The binder in this study covers a surface of the large ribosomal subunit protein bL33m that is built mostly from β-strands. Greasy and aromatic side chains lie there among polar and positively charged ones, with the end of the target's chain at one edge. The binder is an 82-residue minibinder that meets this surface with its own strands and a loop.

Target sequence: MFLTTVNLAAKAKSKYILVQLVSAAGTGYTANRVRLRLAEKLVMLKHDPIVNKHVLFHEKKKIRSV

Starting binder sequence: HFSAEDFDLIFQNGDRNAIYRSKDYIASLDVYPVKNGYDAELEVVDKELELVGFTTIFLSKEEFRRLSMREIFERAIAALNQ

Backbone model:
């Protein structure tokens, strides 16, 4: 199925984005969260199962609008 | 109280993390290994991204192998509603 160019261009831009958070423990473990597009980059305390403790997770990149 | 059937999957990272969305809520599910099994953490936020629900459920190794991420989500929602 093919969407028309007009239909794609008419979609409203969401105020929400999905972002990747990365463990500050350096394990490579990641989690994802939705934040407001205009908000500051996320930092939050989350469990990292590789080190089995709660550590800071820092936003690394935007995945896409949602 | 939440109805799991109102939520659609909008992102899944393997068997570790899934994001679901309904008309009024966004739910984030994180599944990770713990001693003797797995924990599934569910965080539900509203449209302003304020926390409106949080729960953690335990899954045995056998349950984790058997259940889909959607089924785990449904269990977490059921636990949150209690």
């Amino acid at each position: 199925m093919f969407l028309t160019t007009v239909n794609l261009a008419a979609k409203a831009k969401s105020k929400y984005i999905l972002v990747q958070l990365v463990s500050a423990a350096g394990t490579g473990y990641t989690a994802n969260r939705v934040r407001l597009r205009l908000a500051e980059k996320l930092v939050m305390l989350k469990h990292d199962p590789i080190v089995n403790k709660h550590v800071l997770f820092h936003e690394k990149k935007k995945i896409r609008s949602v | 109280h939440f109805s799991a059937e109102d939520f659609d999957l909008i992102f899944q990272n393997g068997d570790r993390n899934a994001i679901y969305r309904s008309k009024d809520y966004i739910a984030s599910l994180d599944v990770y290994p713990v001693k003797n099994g797995y924990d599934a953490e569910l965080e539900v936020v509203d449209k302003e991204l304020e926390l409106v629900g949080f729960t953690t459920i335990f899954l045995s190794k056998e349950e984790f192998r058997r259940l889909s991420m959607r089924e785990i989500f449904e269990r977490a929602i059921a636990a949150l509603n209690q």

Every structure and outcome here is a computer model's prediction, and none comes from an experiment. Each design makes one or two mutations in the best binder so far, called the reference, and is compared with it. The starting binder is the first reference.

## Design 1: F11M

With F11M, the binder is predicted to bind much more weakly. In the reference, F11 sits on the first strand and rests against target residues L18, N32 and I63. With methionine there, the model cannot place the binder reliably. Methionine is also hydrophobic, but it is narrow and flexible, so the broad, rigid face of the ring is probably what suits this patch.

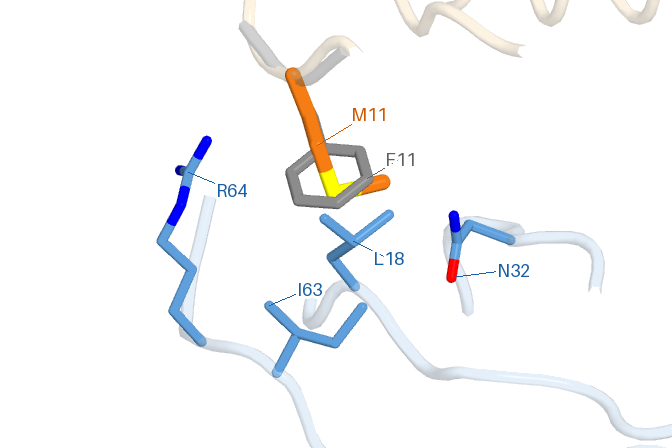
F11M, laid onto the reference pose near target L18, N32, I63 and R64, with the old side chain in gray, the new one in orange and the target's residues in blue. These views use one predicted model apiece and draw its polar contacts as dashes; the text goes by what most predictions agree on, which may be fewer bonds.

## Design 2: V31L and E43T

Predicted binding is sharply reduced by V31L and E43T together. V31, on the third strand, only grazes target Y29, while E43, on the fourth, forms a salt bridge with target R33. The variant has no dependable binding position. Threonine is short and uncharged and cannot replace that bridge, which is a plausible cause, though the larger leucine may also contribute.

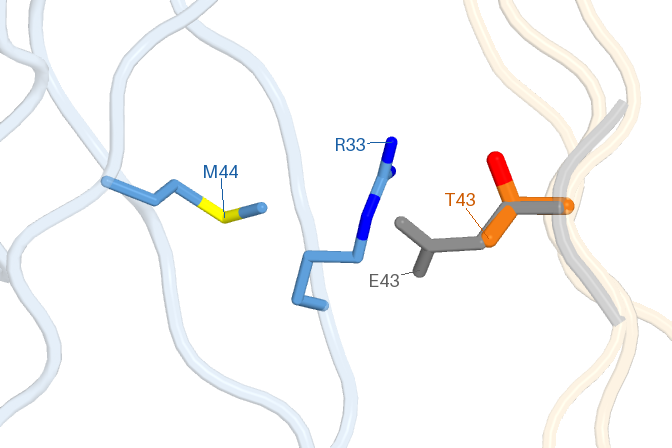
E43T, laid onto the reference pose beside target R33 and M44.

## Design 3: I26P and L49F

The pair I26P and L49F gives a far lower predicted affinity. Both change hydrophobic contacts: I26, on the third strand, leans on target V34, and the loop residue L49 nestles among target Y16, R35 and L36. The model finds no convincing arrangement for the new complex. Proline lacks the backbone NH that strands use for pairing, and phenylalanine may be too bulky for the leucine's place, so either could be responsible.

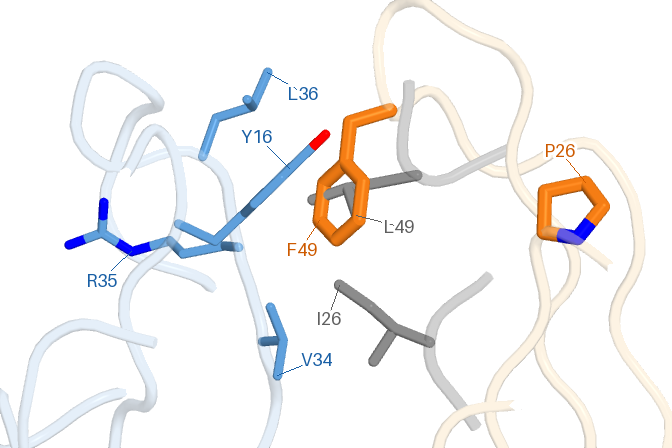
L49F and I26P with target Y16, V34, R35 and L36.

## Design 4: N17I and E41D

Combining N17I with E41D leaves predicted binding greatly reduced. N17, on the second strand, hydrogen-bonds to both the backbone and the side chain of target N32, whereas E41 only brushes target K46. Where the variant would sit is uncertain. Isoleucine has no polar group to offer in place of the asparagine's amide, making N17I the likelier cause, but the mutations are not tested apart.

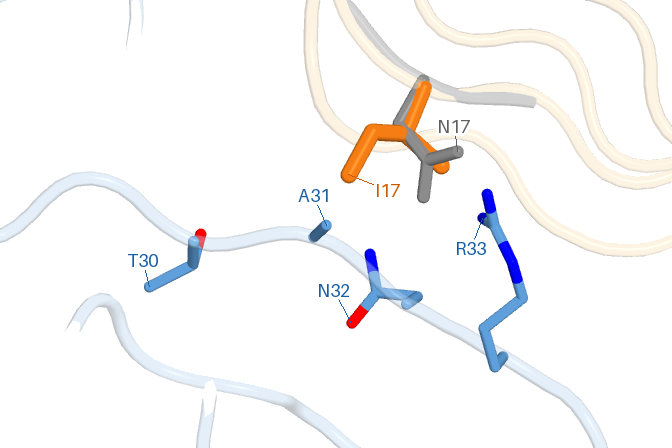
N17I, laid onto the reference pose next to target T30, A31, N32 and R33.

## Design 5: D15N and L51E

The design carrying D15N and L51E is predicted to bind more tightly. Both positions are in loops, and neither keeps in contact with the target before or after. Elsewhere, binder F11 loses touch with target I63. These contacts do not explain the gain. Moving a negative charge and replacing a greasy loop residue might help the binder's own fold, but that is speculation. Both mutations enter the reference.

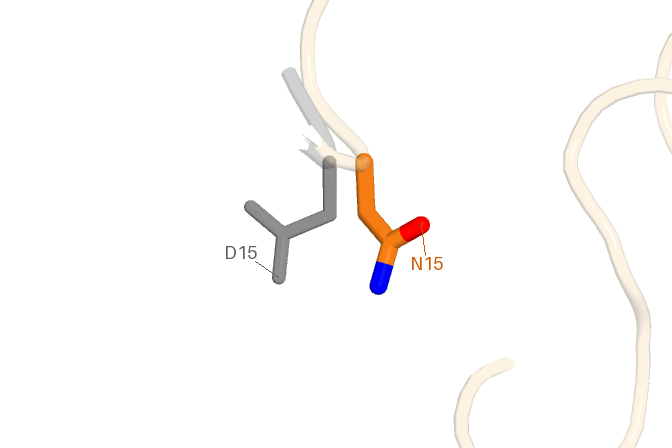
D15N, with no target residue close enough to be drawn.

## Design 6: I10W and R21S

Predicted affinity is much lower with I10W and R21S. Tryptophan keeps the backbone hydrogen bond from position 10 to target R64 and the contact with target V66, and it also reaches target Y16 and V34. Serine, however, gives up the hydrogen bond that binder R21 makes to the backbone of V66, the target's last residue. The lost bond or an awkward fit of the large ring could be the cost. Touching more of the target is no guarantee of a better prediction.

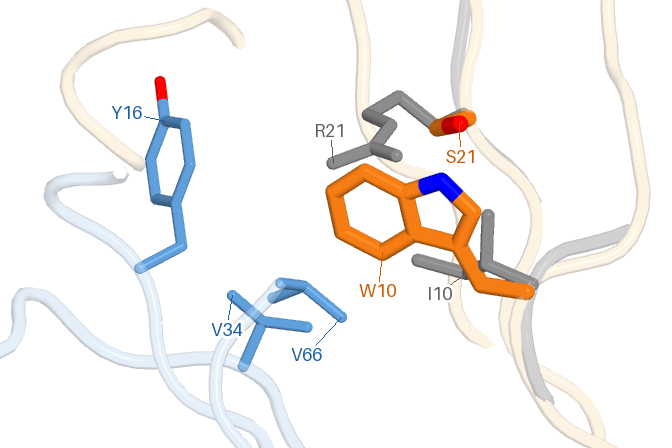
I10W and R21S near target Y16, V34 and V66.

## Design 7: N13E

The single mutation N13E greatly improves predicted binding. The asparagine, on the first strand, has no lasting contact with the target, but glutamate forms a hydrogen bond with target N32. Binder F11 also shifts, leaving N32 and regaining target I63. Glutamate is longer, and its carboxylate is a good acceptor for an amide. Its negative charge may also suit a target rich in lysine and arginine. N13E is carried forward.

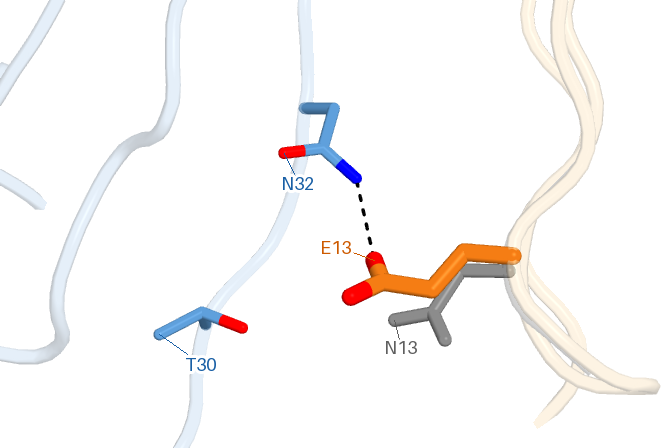
N13E beside target T30 and N32.

## Design 8: L49I and F58R

Adding L49I and F58R makes predicted affinity higher. Isoleucine keeps the leucine's contacts with target Y16, R35 and L36 and extends to target V34. Position 58, on the fifth strand, stays clear of the target with either residue. Binder I19 now lies against target N32 and R33, and F11 moves from target I63 back to N32. A better fit in the loop could explain the gain, as could an indirect effect of the arginine. This design becomes the reference.

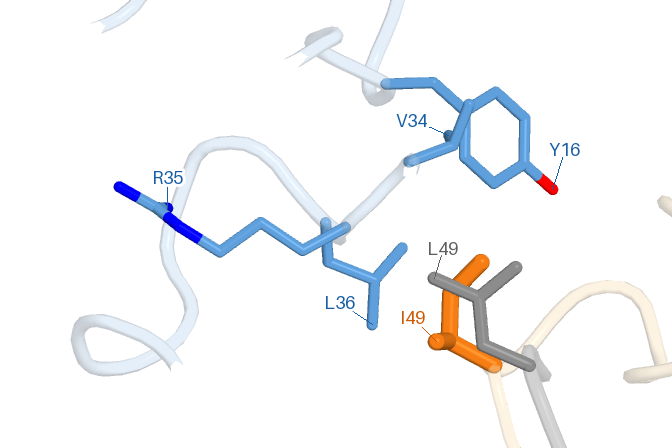
L49I among target Y16, V34, R35 and L36.

## Design 9: E13D

Predicted binding is essentially unchanged by E13D. Aspartate is one carbon shorter, and the hydrogen bond to target N32 gives way to a light touch on target T30 and N32. That bond therefore seems dispensable. Since both acids do about equally well and asparagine did much worse, negative charge is the better explanation for the gain in design 7. The reference keeps E13.

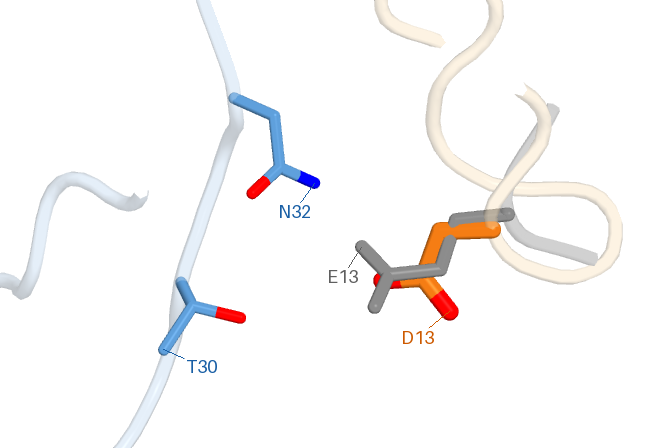
E13D near target T30 and N32.

## Design 10: S28W and D30E

With S28W and D30E, the binder is expected to bind far more weakly. These third-strand residues both meet target R33: the small S28 lies against it, and D30 forms salt bridges with it and with target K46. The model no longer settles on a bound position. Tryptophan may crowd the arginine, and glutamate, although still negative, may carry its charge too far out.

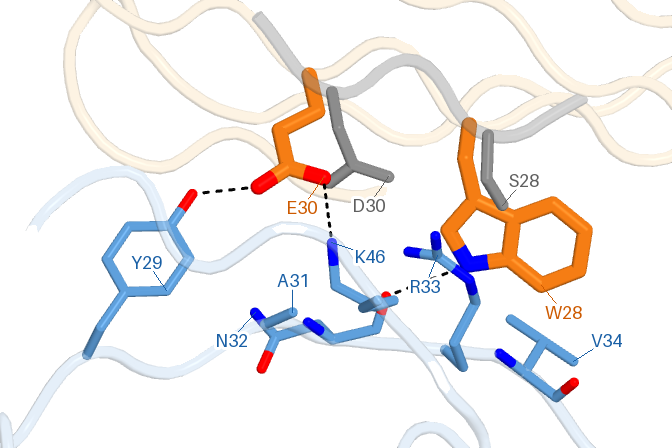
D30E and S28W with target Y29, A31, N32, R33, V34 and K46.

## Design 11: I49V

I49V leaves predicted affinity about where it was. Valine still fits against target Y16, R35 and L36, but no longer reaches target V34. The site apparently accepts a smaller branched side chain, which casts doubt on the V34 contact as the reason design 8 improved. I49 stays in the reference.

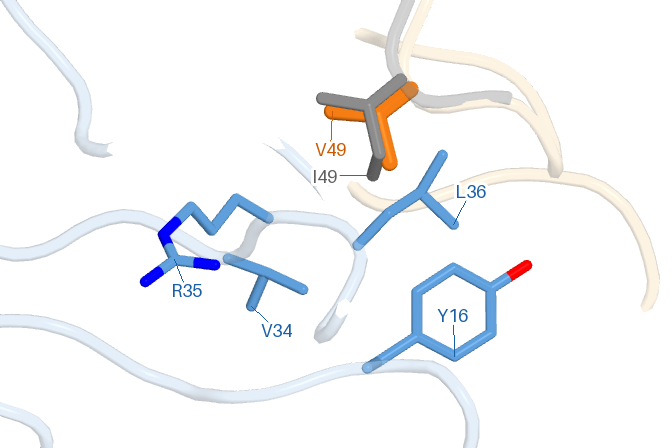
I49V with target Y16, V34, R35 and L36.

## Design 12: F11L and S28E

Together, F11L and S28E strongly reduce predicted binding. Leucine holds on to target L18 and N32 but loses the contact that F11 now has with target R64. Glutamate at 28 stays against target R33 and adds salt bridges to it and to target K46. Elsewhere, binder R16 meets target Y29 and binder E41 hydrogen-bonds to target H54, while I49 slips off target V34.

The new bridges are not enough. Losing the ring would fit the result for F11M, but another acid so close to binder D30 and E43 could also be unfavorable.

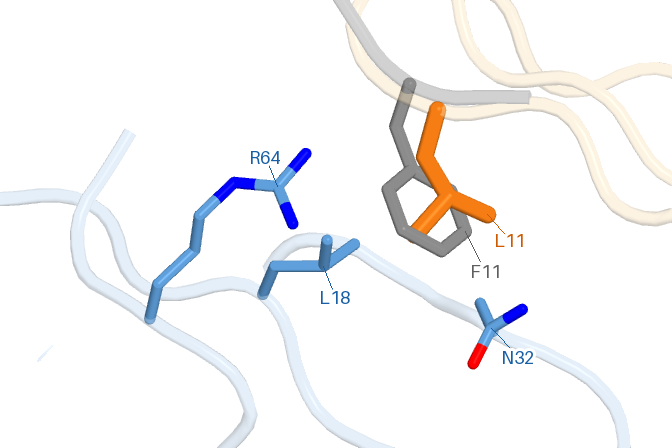
F11L near target L18, N32 and R64.

## Design 13: E43L and I49V

Predicted affinity is lower for E43L paired with I49V. Leucine at 43 still touches target R33 but cannot form the salt bridge, and valine again falls short of target V34. Other contacts rearrange, including the loss of a hydrogen bond from binder R16 to target T30. Because I49V alone made no real difference, E43L is the probable cause. As design 2 suggested, R33 seems to prefer an acidic partner here.

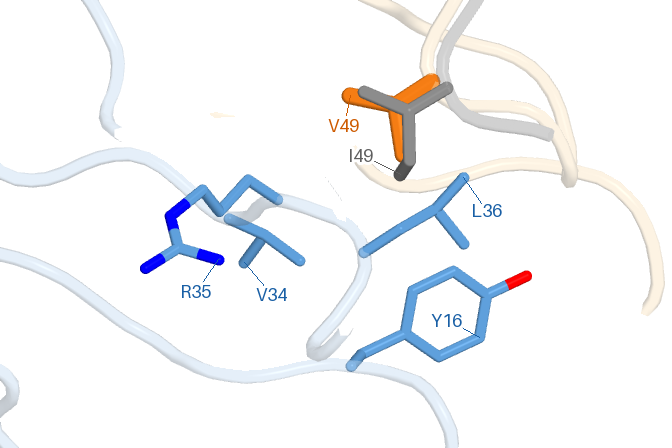
I49V in this double mutant, with target Y16, V34, R35 and L36.

## Design 14: R16K and I19V

The design with R16K and I19V is predicted to bind about as tightly as the reference. On the second strand, lysine preserves the arginine's hydrogen bonds to the backbone and side chain of target T30 and adds a contact with target Y29. Valine only skims target L18, N32 and V34, where isoleucine sat firmly against N32, R33 and V34. Both swaps may be harmless, or their effects may cancel. Neither is kept.

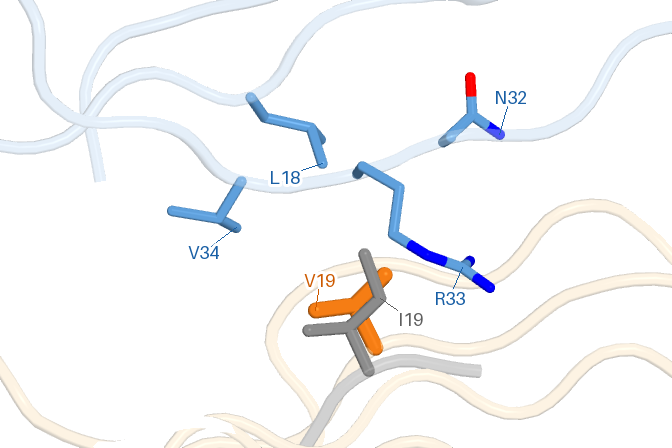
I19V near target L18, N32, R33 and V34.

## Design 15: I26M and K47R

I26M and K47R bring no real change in predicted binding. Methionine covers target Y16 and V34, as isoleucine does in the reference. Position 47 hydrogen-bonds to Y16 through its own backbone, which arginine can do as well as lysine. Binder I19 loses its hold on target N32, R33 and V34, while I10 and F11 pick up target V66 and I63, so some shifting appears tolerable. The reference stands.

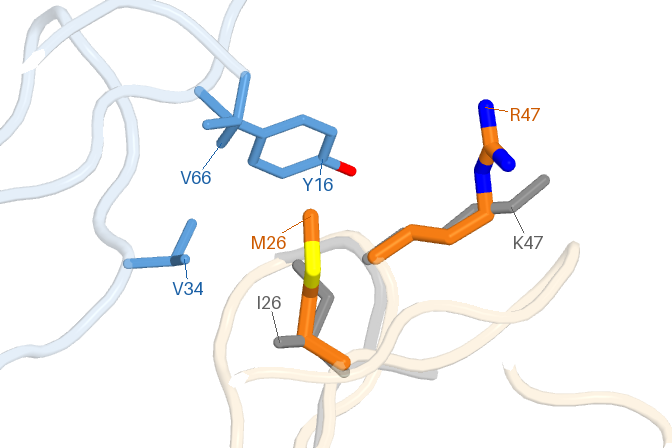
I26M and K47R with target Y16, V34 and V66.

## Design 16: I26V

Predicted affinity holds steady with I26V. The shorter side chain keeps target V34 and lets go of target Y16, while binder F11 gains target I63. Position 26 thus seems to accept several hydrophobic shapes, and reaching Y16 looks optional. The reference retains I26.

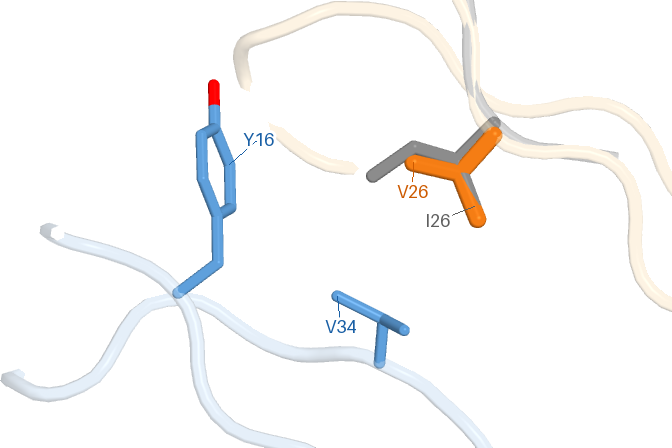
I26V beside target Y16 and V34.

## Design 17: R21L and S28Y

The combination of R21L and S28Y is predicted to bind much more weakly. Leucine drops the hydrogen bond from position 21 to the backbone of target V66. Tyrosine stays against target R33 and adds a hydrogen bond to the backbone of target V34. However, binder E13 and N17 lose hydrogen bonds to target N32, and binder R16 loses its bond to the backbone of target T30. The bulky ring may push the partners out of alignment, or the missing arginine may loosen the edge of the interface.

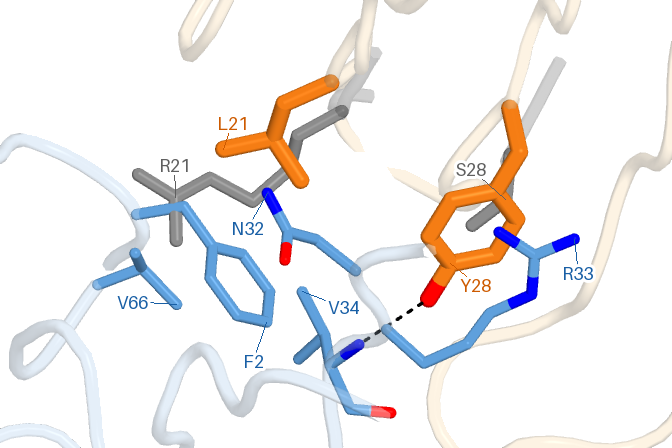
S28Y and R21L with target F2, N32, R33, V34 and V66.

## What this target wants

The best binder overall is design 8, which carries N13E, D15N, L49I, L51E and F58R. It is predicted to bind much more tightly than the starting binder, and the model is confident in its interface.

Final binder sequence: HFSAEDFDLIFQEGNRNAIYRSKDYIASLDVYPVKNGYDAELEVVDKEIEEVGFTTIRLSKEEFRRLSMREIFERAIAALNQ

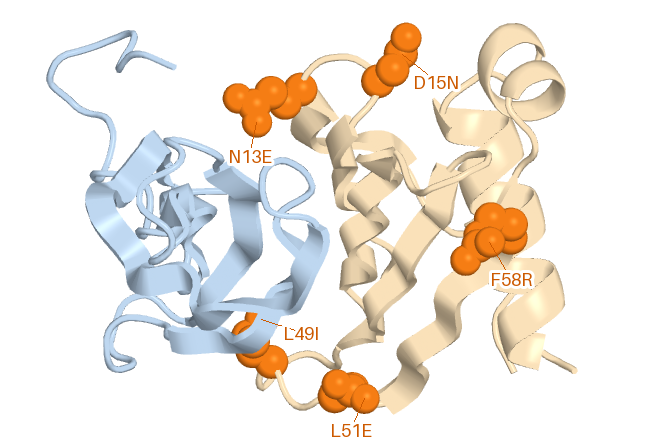
The final complex, with the target in pale blue, the binder in pale orange and the side chains that differ from the start as orange spheres.

The predictions favor acidic residues facing this positively charged target. The clearest gain comes from an acid at binder position 13, near target N32, where glutamate and aspartate both serve. Binder D30 and E43 pair with target R33, D30 and E41 with target K46, and E48 with target K15. Beside them, N17 bonds to target N32, R16 (or lysine) to target T30, and R21 to the backbone of target V66.

For hydrophobic contacts, the predictions favor phenylalanine at binder position 11, against target L18, and modest aliphatic side chains at 26 and 49, around target Y16, V34 and L36. Binder Y32 and P33 cover target P49, though neither was varied.

The changes to avoid are removing the ring at 11 or the charge at 43. Every design that replaced N17 or R21, enlarged S28 or put proline at 26 also had much lower predicted affinity, although each carried a second mutation. The safest reading is to keep those polar contacts, keep the strand regular and leave position 28 small.